Researcher: A loop tryptophan stands out at this site on a HAD-like domain containing protein from an uncultured Caudovirales phage.

The target sequence is: MKLSFDFDGTLSRIDVQEYAKSLVESGHEVWIITSRYSAEAGMEKGWPWIEQQNLAVFSVAEECGILTERIIFTNGEAKINWIKSQGFAFHLDDDVDELMKISEGQDPCRPVNVDHFEWKKTCNVR

The starting nanobody is: QVQLVESGGGLVQAGGSLRLSCAASGSVLSNNTAGWYRQAPGKQRELVAAINEDDEINYADSVKGRFTLSRDNAKNTVYLQMNSLKPEDTAVYYCNVDYGRDYWGQGTQVTVSS

Modelled complex:
């Protein structure tokens, strides 16, 4: 399956990292889609600290086995713009507004709220 | 929804001072990247100063030493103190916050006369 995870409030949590790592080890295609700015876009905006701050994203990706080319920085744009028609089965996030946009977007991708206490059962990965 | 309201703009003589304020609905300015940008007629919008969640500040070279960015977390407000103003500082000044996406104020006019 192809899945995407938010970073802040989602993969930044150890329990979510353990789940993402297990998906990668089982042969699933795992992506990070974050509203963070890329280092290049941050520099253009006048935010030179973004490169250093984003090291946490790359460190977690490496620990989970997520390929660097599977990390998307939306530069503050809505995540549905990057999910729509891309074959994602699930998107995992803590941001209710992002999850609602996915649900309303008429895309097969199923939004999963990682703050729901049974979120792993909602994510029906075969 | 985040609303940003700028104030403190106006007309001032060269060498003078102004203090811009940006107040936000909710507590979005205290733990996020926020700052000021400006746009003069016929020019692209440019950075003036930005502050991140760790209180690290970046200034445009053209304003370093003259402008001071600060944040008051209790008031959910960001300030730009502008000293030694020059005619080249004439622009519309916009407040910006990165809170999951970019939010912008409507802008406040600063006019520096020679």
């Amino acid at each position: 399956m192809k899945l995407s995870f938010d970073f802040d409030g989602t993969l930044s949590r150890i329990d979510v990292q353990e789940y993402a790592k297990s998906l990668v080890e089982s042969g699933h295609e795992v992506w990070i889609i974050t509203s963070r700015y890329s280092a290049e876009a941050g520099m253009e905006k006048g935010w030179p600290w973004i490169e250093q701050q984003n090291l946490a994203v790359f460190s977690v990706a490496e620990e989970c086995g997520i390929l660097t080319e599977r990390i998307i920085f939306t530069n503050g744009e809505a995540k549905i713009n990057w999910i729509k028609s891309q074959g994602f089965a699930f998107h995992l996030d803590d941001d209710v507004d992002e999850l609602m946009k996915i649900s309303e977007g008429q895309d097969p991708c199923r939004p999963v709220n990682v703050d729901h206490f049974e979120w792993k059962k909602t994510c029906n990965v075969r | 929804q985040v609303q940003l309201v700028e104030s403190g703009g106006g007309l001032v003589q060269a060498g003078g001072s102004l203090r811009l304020s940006c107040a936000a609905s909710g507590s979005v300015l205290s733990n996020n990247t926020a700052g000021w940008y400006r746009q003069a007629p016929g020019k692209q919008r440019e950075l003036v100063a930005a502050i991140n969640e760790d209180d690290e500040i970046n200034y445009a070279d053209s304003v370093k030493g003259r402008f001071t960015l600060s944040r008051d977390n209790a008031k959910n407000t960001v300030y730009l103190q502008m000293n030694s103003l020059k005619p080249e500082d004439t622009a519309v000044y916009y407040c910006n916050v990165d809170y999951g996406r970019d939010y912008w104020g409507q802008g406040t006019q600063v006019t520096v006369s020679s």

Numbering each chain sequentially, how do they meet?

Modeller: The structures and outcomes here are all computed, so real binding may differ. That tryptophan, target Trp47, touches binder Thr33, Tyr37 and Asp98. Target Trp49 lies against the binder's CDR2 loop, and target Lys45 pairs with Asp102 in CDR3. Each trial starts from the best design so far, the parent.

Researcher: Explain what changing serine 30 to glycine does. This binder CDR1 residue has no lasting target contact.

Modeller: It leaves predicted binding about unchanged, and the parent stays. Glycine makes no lasting contact either, so the interface probably has little to lose here.

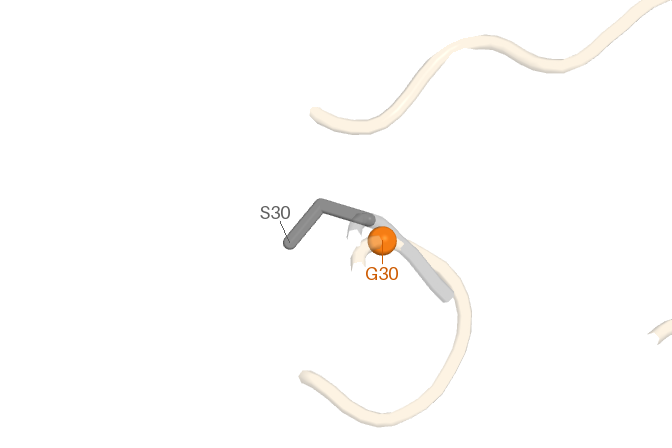
Serine 30 to glycine, with the old residue gray and the new orange; target residues, otherwise blue, are too distant to appear. Here and below, any dashes link polar atoms that lie close in one sampled model; the text follows the consensus of the predictions, so the two can differ.

Researcher: Characterise the effect of alanine 50 to tryptophan, in CDR2, where alanine rests against target Trp49.

Modeller: Very unfavourable: predicted binding suffers greatly, so alanine stays. No reliable bound arrangement emerges, possibly because an indole ring cannot fit where a methyl group sits.

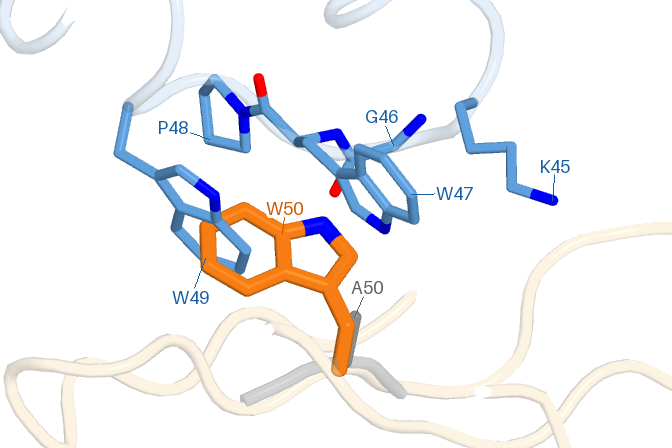
Alanine 50 to tryptophan, overlaid on the parent's pose beside target Lys45 through Trp49.

Researcher: Does tyrosine 99 to aspartate with glycine 100 to arginine make the binder less effective? In CDR3, the tyrosine has no stable contact, and the glycine grazes target Ser35 and Gly76.

Modeller: No, it is predicted to be more effective, and becomes the parent. Arg100 forms salt bridges with target Asp94 and Asp95, and binder Arg101 gains one with Asp95. Asp99 has no steady partner. Matching this acidic patch plausibly helps, though the two mutations' contributions cannot be separated.

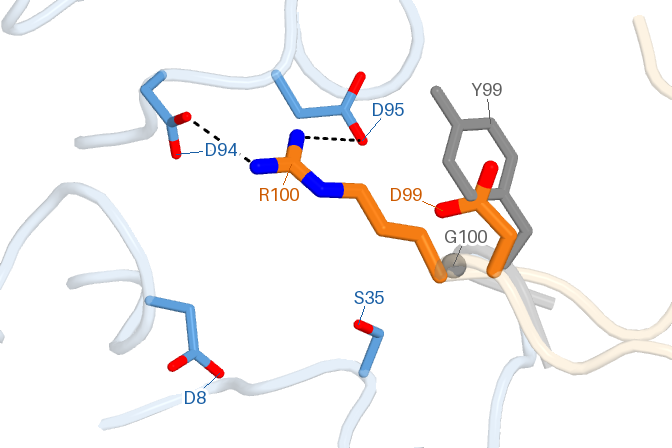
Tyrosine 99 to aspartate and glycine 100 to arginine, with target Ser35, Asp94 and Asp95.

Researcher: Would glutamate 56 to serine with arginine 101 to glutamine make binding worse or better? Glu56, in CDR2, touches target Trp49; Arg101 pairs with target Asp95 near the like-charged target Lys101.

Modeller: Far worse, by prediction, and neither is kept. The binder's placement becomes uncertain. Removing a salt bridge and shortening a side chain beside Trp49 could both contribute.

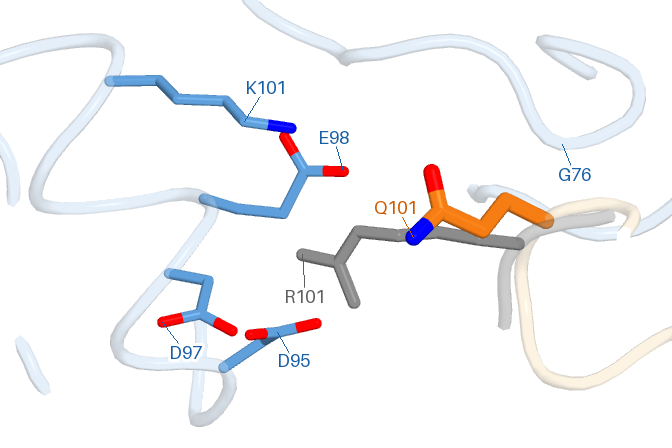
Arginine 101 to glutamine, overlaid on the parent's pose near target Asp95, Glu98 and Lys101.

Researcher: Explain what threonine 33 to tryptophan with asparagine 96 to tryptophan does. Thr33 in CDR1 touches target Trp47, and Asn96 in CDR3 hydrogen-bonds to target Lys45.

Modeller: The pair severely impairs predicted binding and is dropped. There is no dependable complex to inspect, but two bulky rings may crowd that stretch of the target.

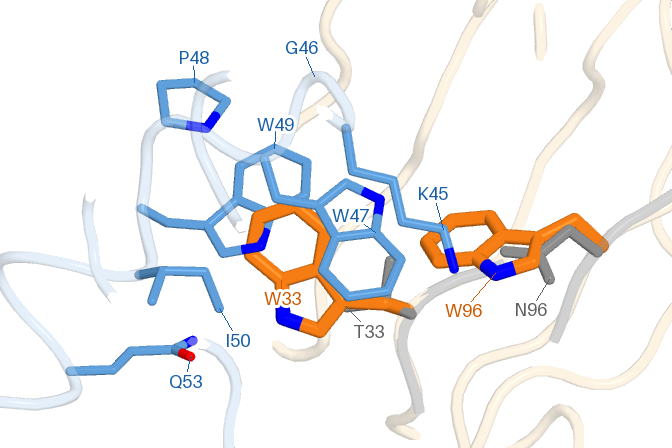
Threonine 33 and asparagine 96 to tryptophan, overlaid on the parent's pose near target Lys45, Trp47 and Trp49.

Researcher: Characterise asparagine 58 to tyrosine. This CDR2 asparagine hydrogen-bonds to the backbone of target Gly46 and lies against Pro48 and Trp49.

Modeller: Strongly unfavourable for modelled binding, so Asn58 remains. The variant finds no convincing position. A short amide can reach the backbone at close quarters, where tyrosine's long ring probably overshoots.

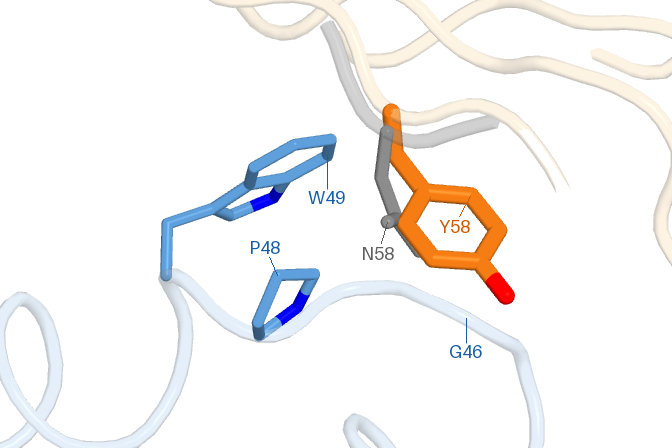
Asparagine 58 to tyrosine, overlaid on the parent's pose with target Gly46, Pro48 and Trp49.

Researcher: Does asparagine 52 to aspartate render the binder less effective? Asn52, also in CDR2, leans on target Trp49.

Modeller: Yes, it is expected to be much less effective, and is set aside. Its contacts cannot be assigned reliably. The shape hardly changes, which suggests that the negative charge or the lost hydrogen-bond donor is responsible.

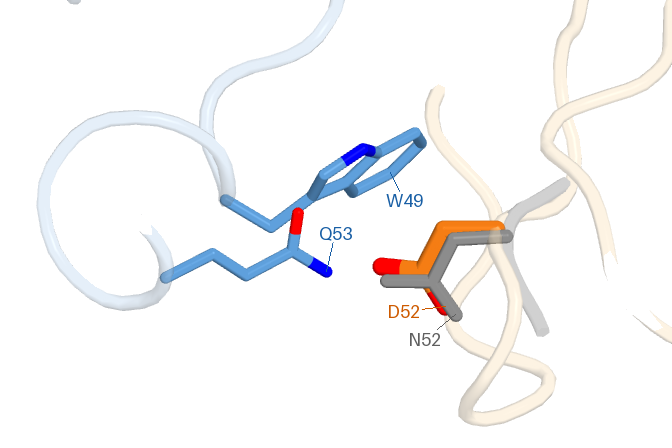
Asparagine 52 to aspartate, overlaid on the parent's pose with target Trp49 and Gln53.

Researcher: In CDR3, would aspartate 98 to isoleucine with arginine 100 to asparagine be worse or better? Asp98 touches target Trp47, while Arg100 bridges to target Asp94 and Asp95.

Modeller: Much worse in the prediction, so the parent stands. No trustworthy pose results. Asparagine cannot replace the salt bridges, and branched isoleucine may fit poorly, but this trial cannot apportion the loss.

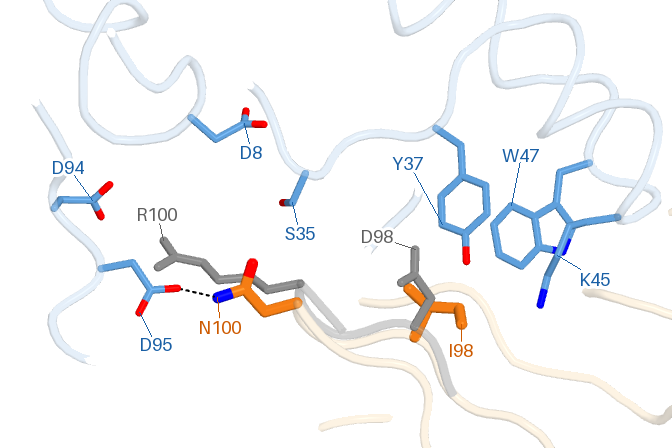
Aspartate 98 to isoleucine and arginine 100 to asparagine, with target Tyr37, Trp47, Asp94 and Asp95.

Researcher: Explain what asparagine 52 to arginine does, at that binder contact with target Trp49.

Modeller: It sharply impairs predicted binding and is discarded. The docking is unresolved; a long, charged side chain may not suit the space asparagine occupies.

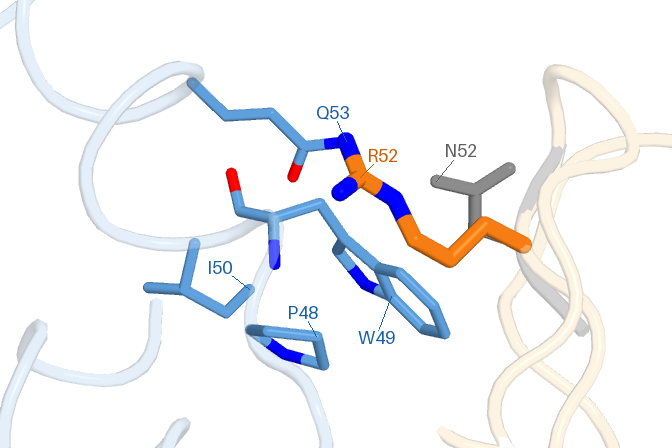
Asparagine 52 to arginine, overlaid on the parent's pose near target Pro48, Trp49 and Gln53.

Researcher: Characterise asparagine 52 to leucine, beside the same target tryptophan.

Modeller: Highly unfavourable: expected binding suffers badly, and asparagine stays. Again the binder has no clear placement. Leucine is uncharged and of similar size, so charge alone cannot explain this position. The polar amide itself probably matters.

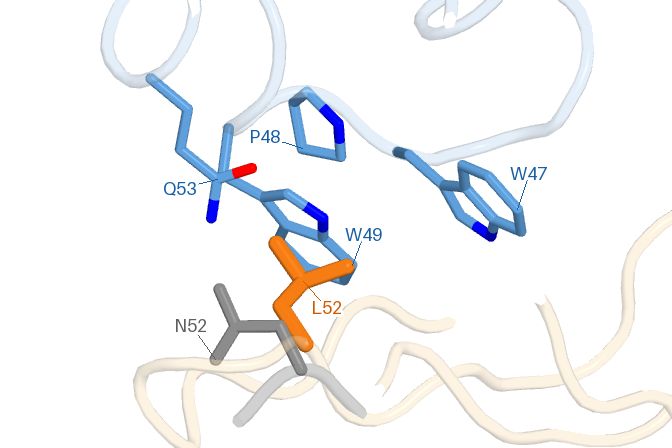
Asparagine 52 to leucine, overlaid on the parent's pose near target Trp47, Trp49 and Gln53.

Researcher: Does isoleucine 57 to leucine with arginine 101 to glutamate make the binder less effective? Ile57 in CDR2 only brushes target Trp49, and Arg101 pairs with target Asp95.

Modeller: Yes, less effective as modelled, and neither carries forward. Leu57 still brushes Trp49, but Glu101 has no lasting contact. Binder Tyr37 stops packing against target Lys45, and binder Asp102 loses its hydrogen bond to target Tyr37. Charge reversal seems the likelier cause.

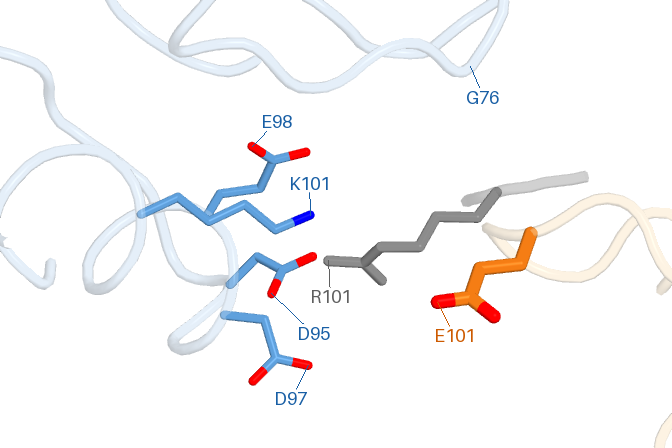
Arginine 101 to glutamate, with target Asp95, Asp97, Glu98 and Lys101.

Researcher: Would arginine 101 to aspartate alone, replacing that partner of target Asp95, be worse or better?

Modeller: Worse for predicted binding, so arginine is retained. The salt bridge goes, as do the same contacts of binder Tyr37 and Asp102. Binder Asp98 gains packing and a hydrogen bond with target Tyr37, apparently too little to compensate. An acid at 101 seems ill suited to this acidic patch.

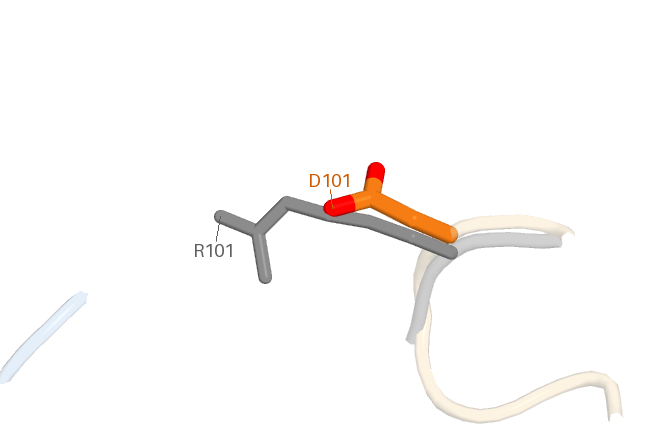
Arginine 101 to aspartate, with the parent overlaid on the new pose and no target residue near enough to show.

Researcher: Explain what asparagine 52 to phenylalanine with arginine 100 to tyrosine does. The binder's asparagine meets target Trp49, and its arginine meets target Asp94 and Asp95.

Modeller: Computed binding is greatly impaired, and both are dropped. No credible complex forms. The other position 52 mutations suggest that losing asparagine could suffice, though tyrosine also gives up the charge pairing.

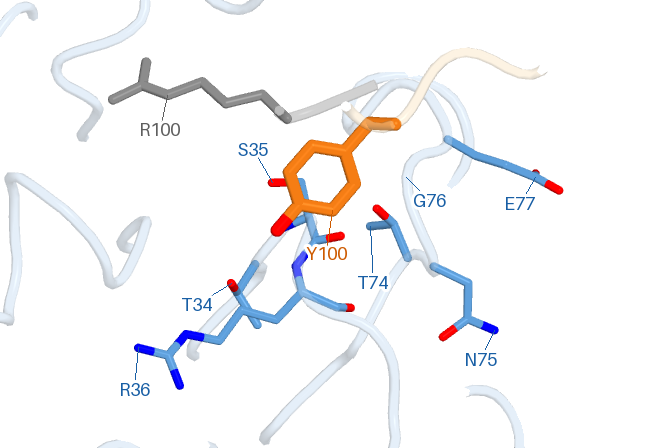
Arginine 100 to tyrosine, overlaid on the parent's pose near target Ser35, Asn75 and Gly76.

Researcher: Characterise arginine 100 to glutamate, where the binder faces target Asp94 and Asp95.

Modeller: Unfavourable: predicted binding suffers, and Arg100 stays. Glutamate puts a negative charge near Asp95, and binder Arg101 loses its salt bridge too. Repulsion probably unsettles both positions.

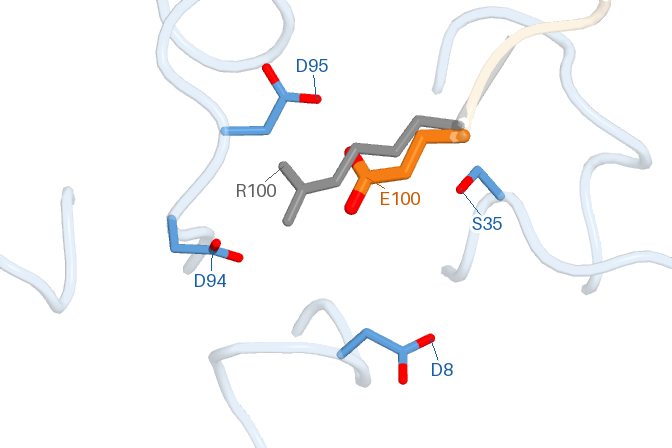
Arginine 100 to glutamate, with target Asp8, Ser35, Asp94 and Asp95.

Researcher: Does asparagine 31 to isoleucine render the binder less effective? This CDR1 residue has no persistent target contact.

Modeller: No, more effective by prediction, and it joins the parent. Ile31 has no persistent contact either, although binder Arg101 now rests against target Glu98. The contacts do not explain how the mutation helps.

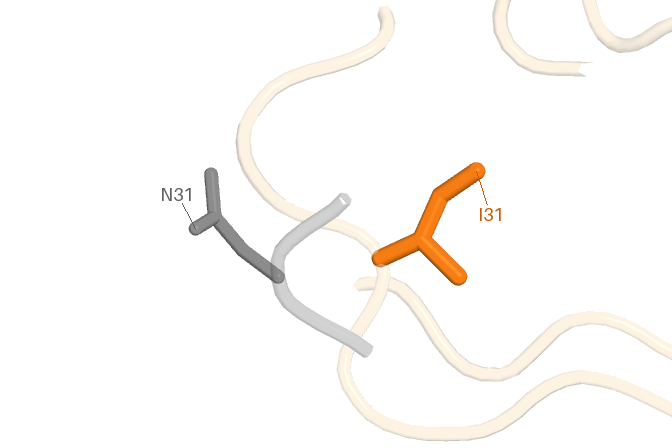
Asparagine 31 to isoleucine, with the parent overlaid on the new pose and no target residue near enough to show.

Researcher: Would glutamate 56 to aspartate with arginine 101 to glutamine make the binder worse or better? Glu56 touches target Trp49, and Arg101 now forms salt bridges with target Asp95 and Glu98.

Modeller: Worse, the prediction says, and the parent is unchanged. Asp56 keeps the tryptophan contact, whereas Gln101 merely skims target Gly76 and Lys101. The lost salt bridges are the likelier cause, though neither mutation is isolated.

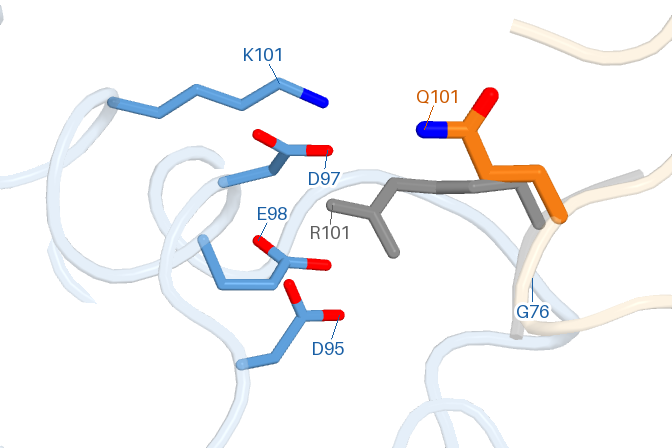
Arginine 101 to glutamine, with target Gly76, Asp95, Glu98 and Lys101.

Researcher: Explain what aspartate 98 to phenylalanine does, where CDR3 lies against target Trp47.

Modeller: It enhances predicted binding and is kept. Phe98 touches target Tyr37 and Gly76 as well as Trp47. Binder Asp102 gains packing against target Tyr37, while Arg101 loses its packing against target Glu98. An aromatic ring plausibly suits these aromatic neighbours better than a carboxylate does.

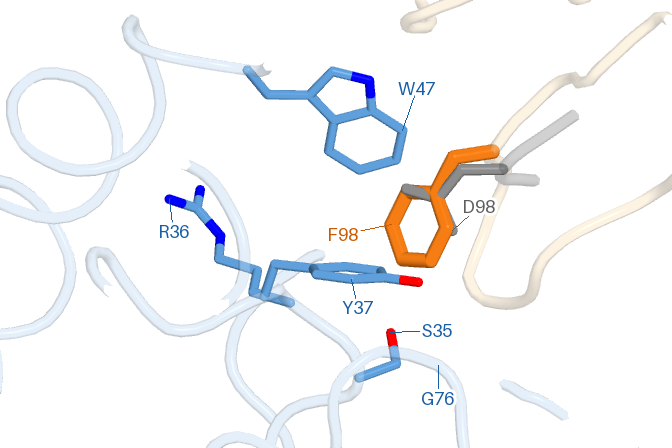
Aspartate 98 to phenylalanine, with target Tyr37, Trp47 and Gly76.

Researcher: Which design is best overall?

Modeller: The one combining asparagine 31 to isoleucine, aspartate 98 to phenylalanine, tyrosine 99 to aspartate and glycine 100 to arginine. It is predicted to be far better than the start, with a confidently modelled interface.

Its sequence is: QVQLVESGGGLVQAGGSLRLSCAASGSVLSINTAGWYRQAPGKQRELVAAINEDDEINYADSVKGRFTLSRDNAKNTVYLQMNSLKPEDTAVYYCNVFDRRDYWGQGTQVTVSS

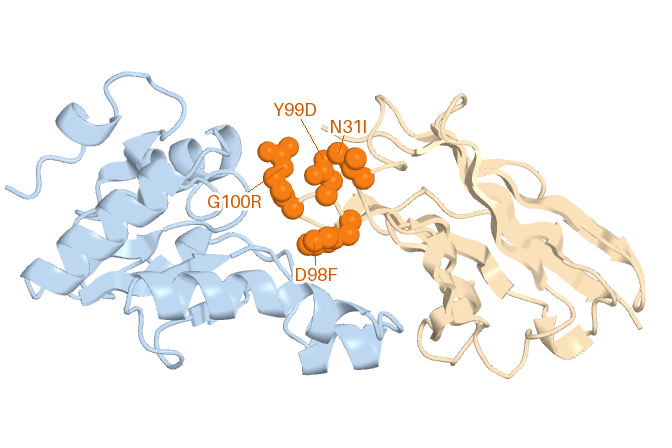
The final complex, target pale blue and binder pale orange, with side chains that differ from the start as orange spheres.

Researcher: What does this target want from a binder?

Modeller: The predictions favour arginines at binder positions 100 and 101. Both end up paired with target Asp95, and Arg100 also makes a backbone hydrogen bond with target Ser35. They favour phenylalanine at 98, against target Tyr37 and Trp47, and isoleucine at 31 for unclear reasons. Binder Tyr37, Asp102 and Trp104 hold target Lys45 through ring packing and opposite charge, though no trial varies them.

Around target Trp47 and Trp49, the predictions favour keeping the binder's compact residues: Ala50, the amides Asn52 and Asn58, and possibly Thr33. They argue against large rings at 50 and 58, tryptophans together at 33 and 96, charged or hydrophobic replacements for Asn52, and acids at 100 or 101.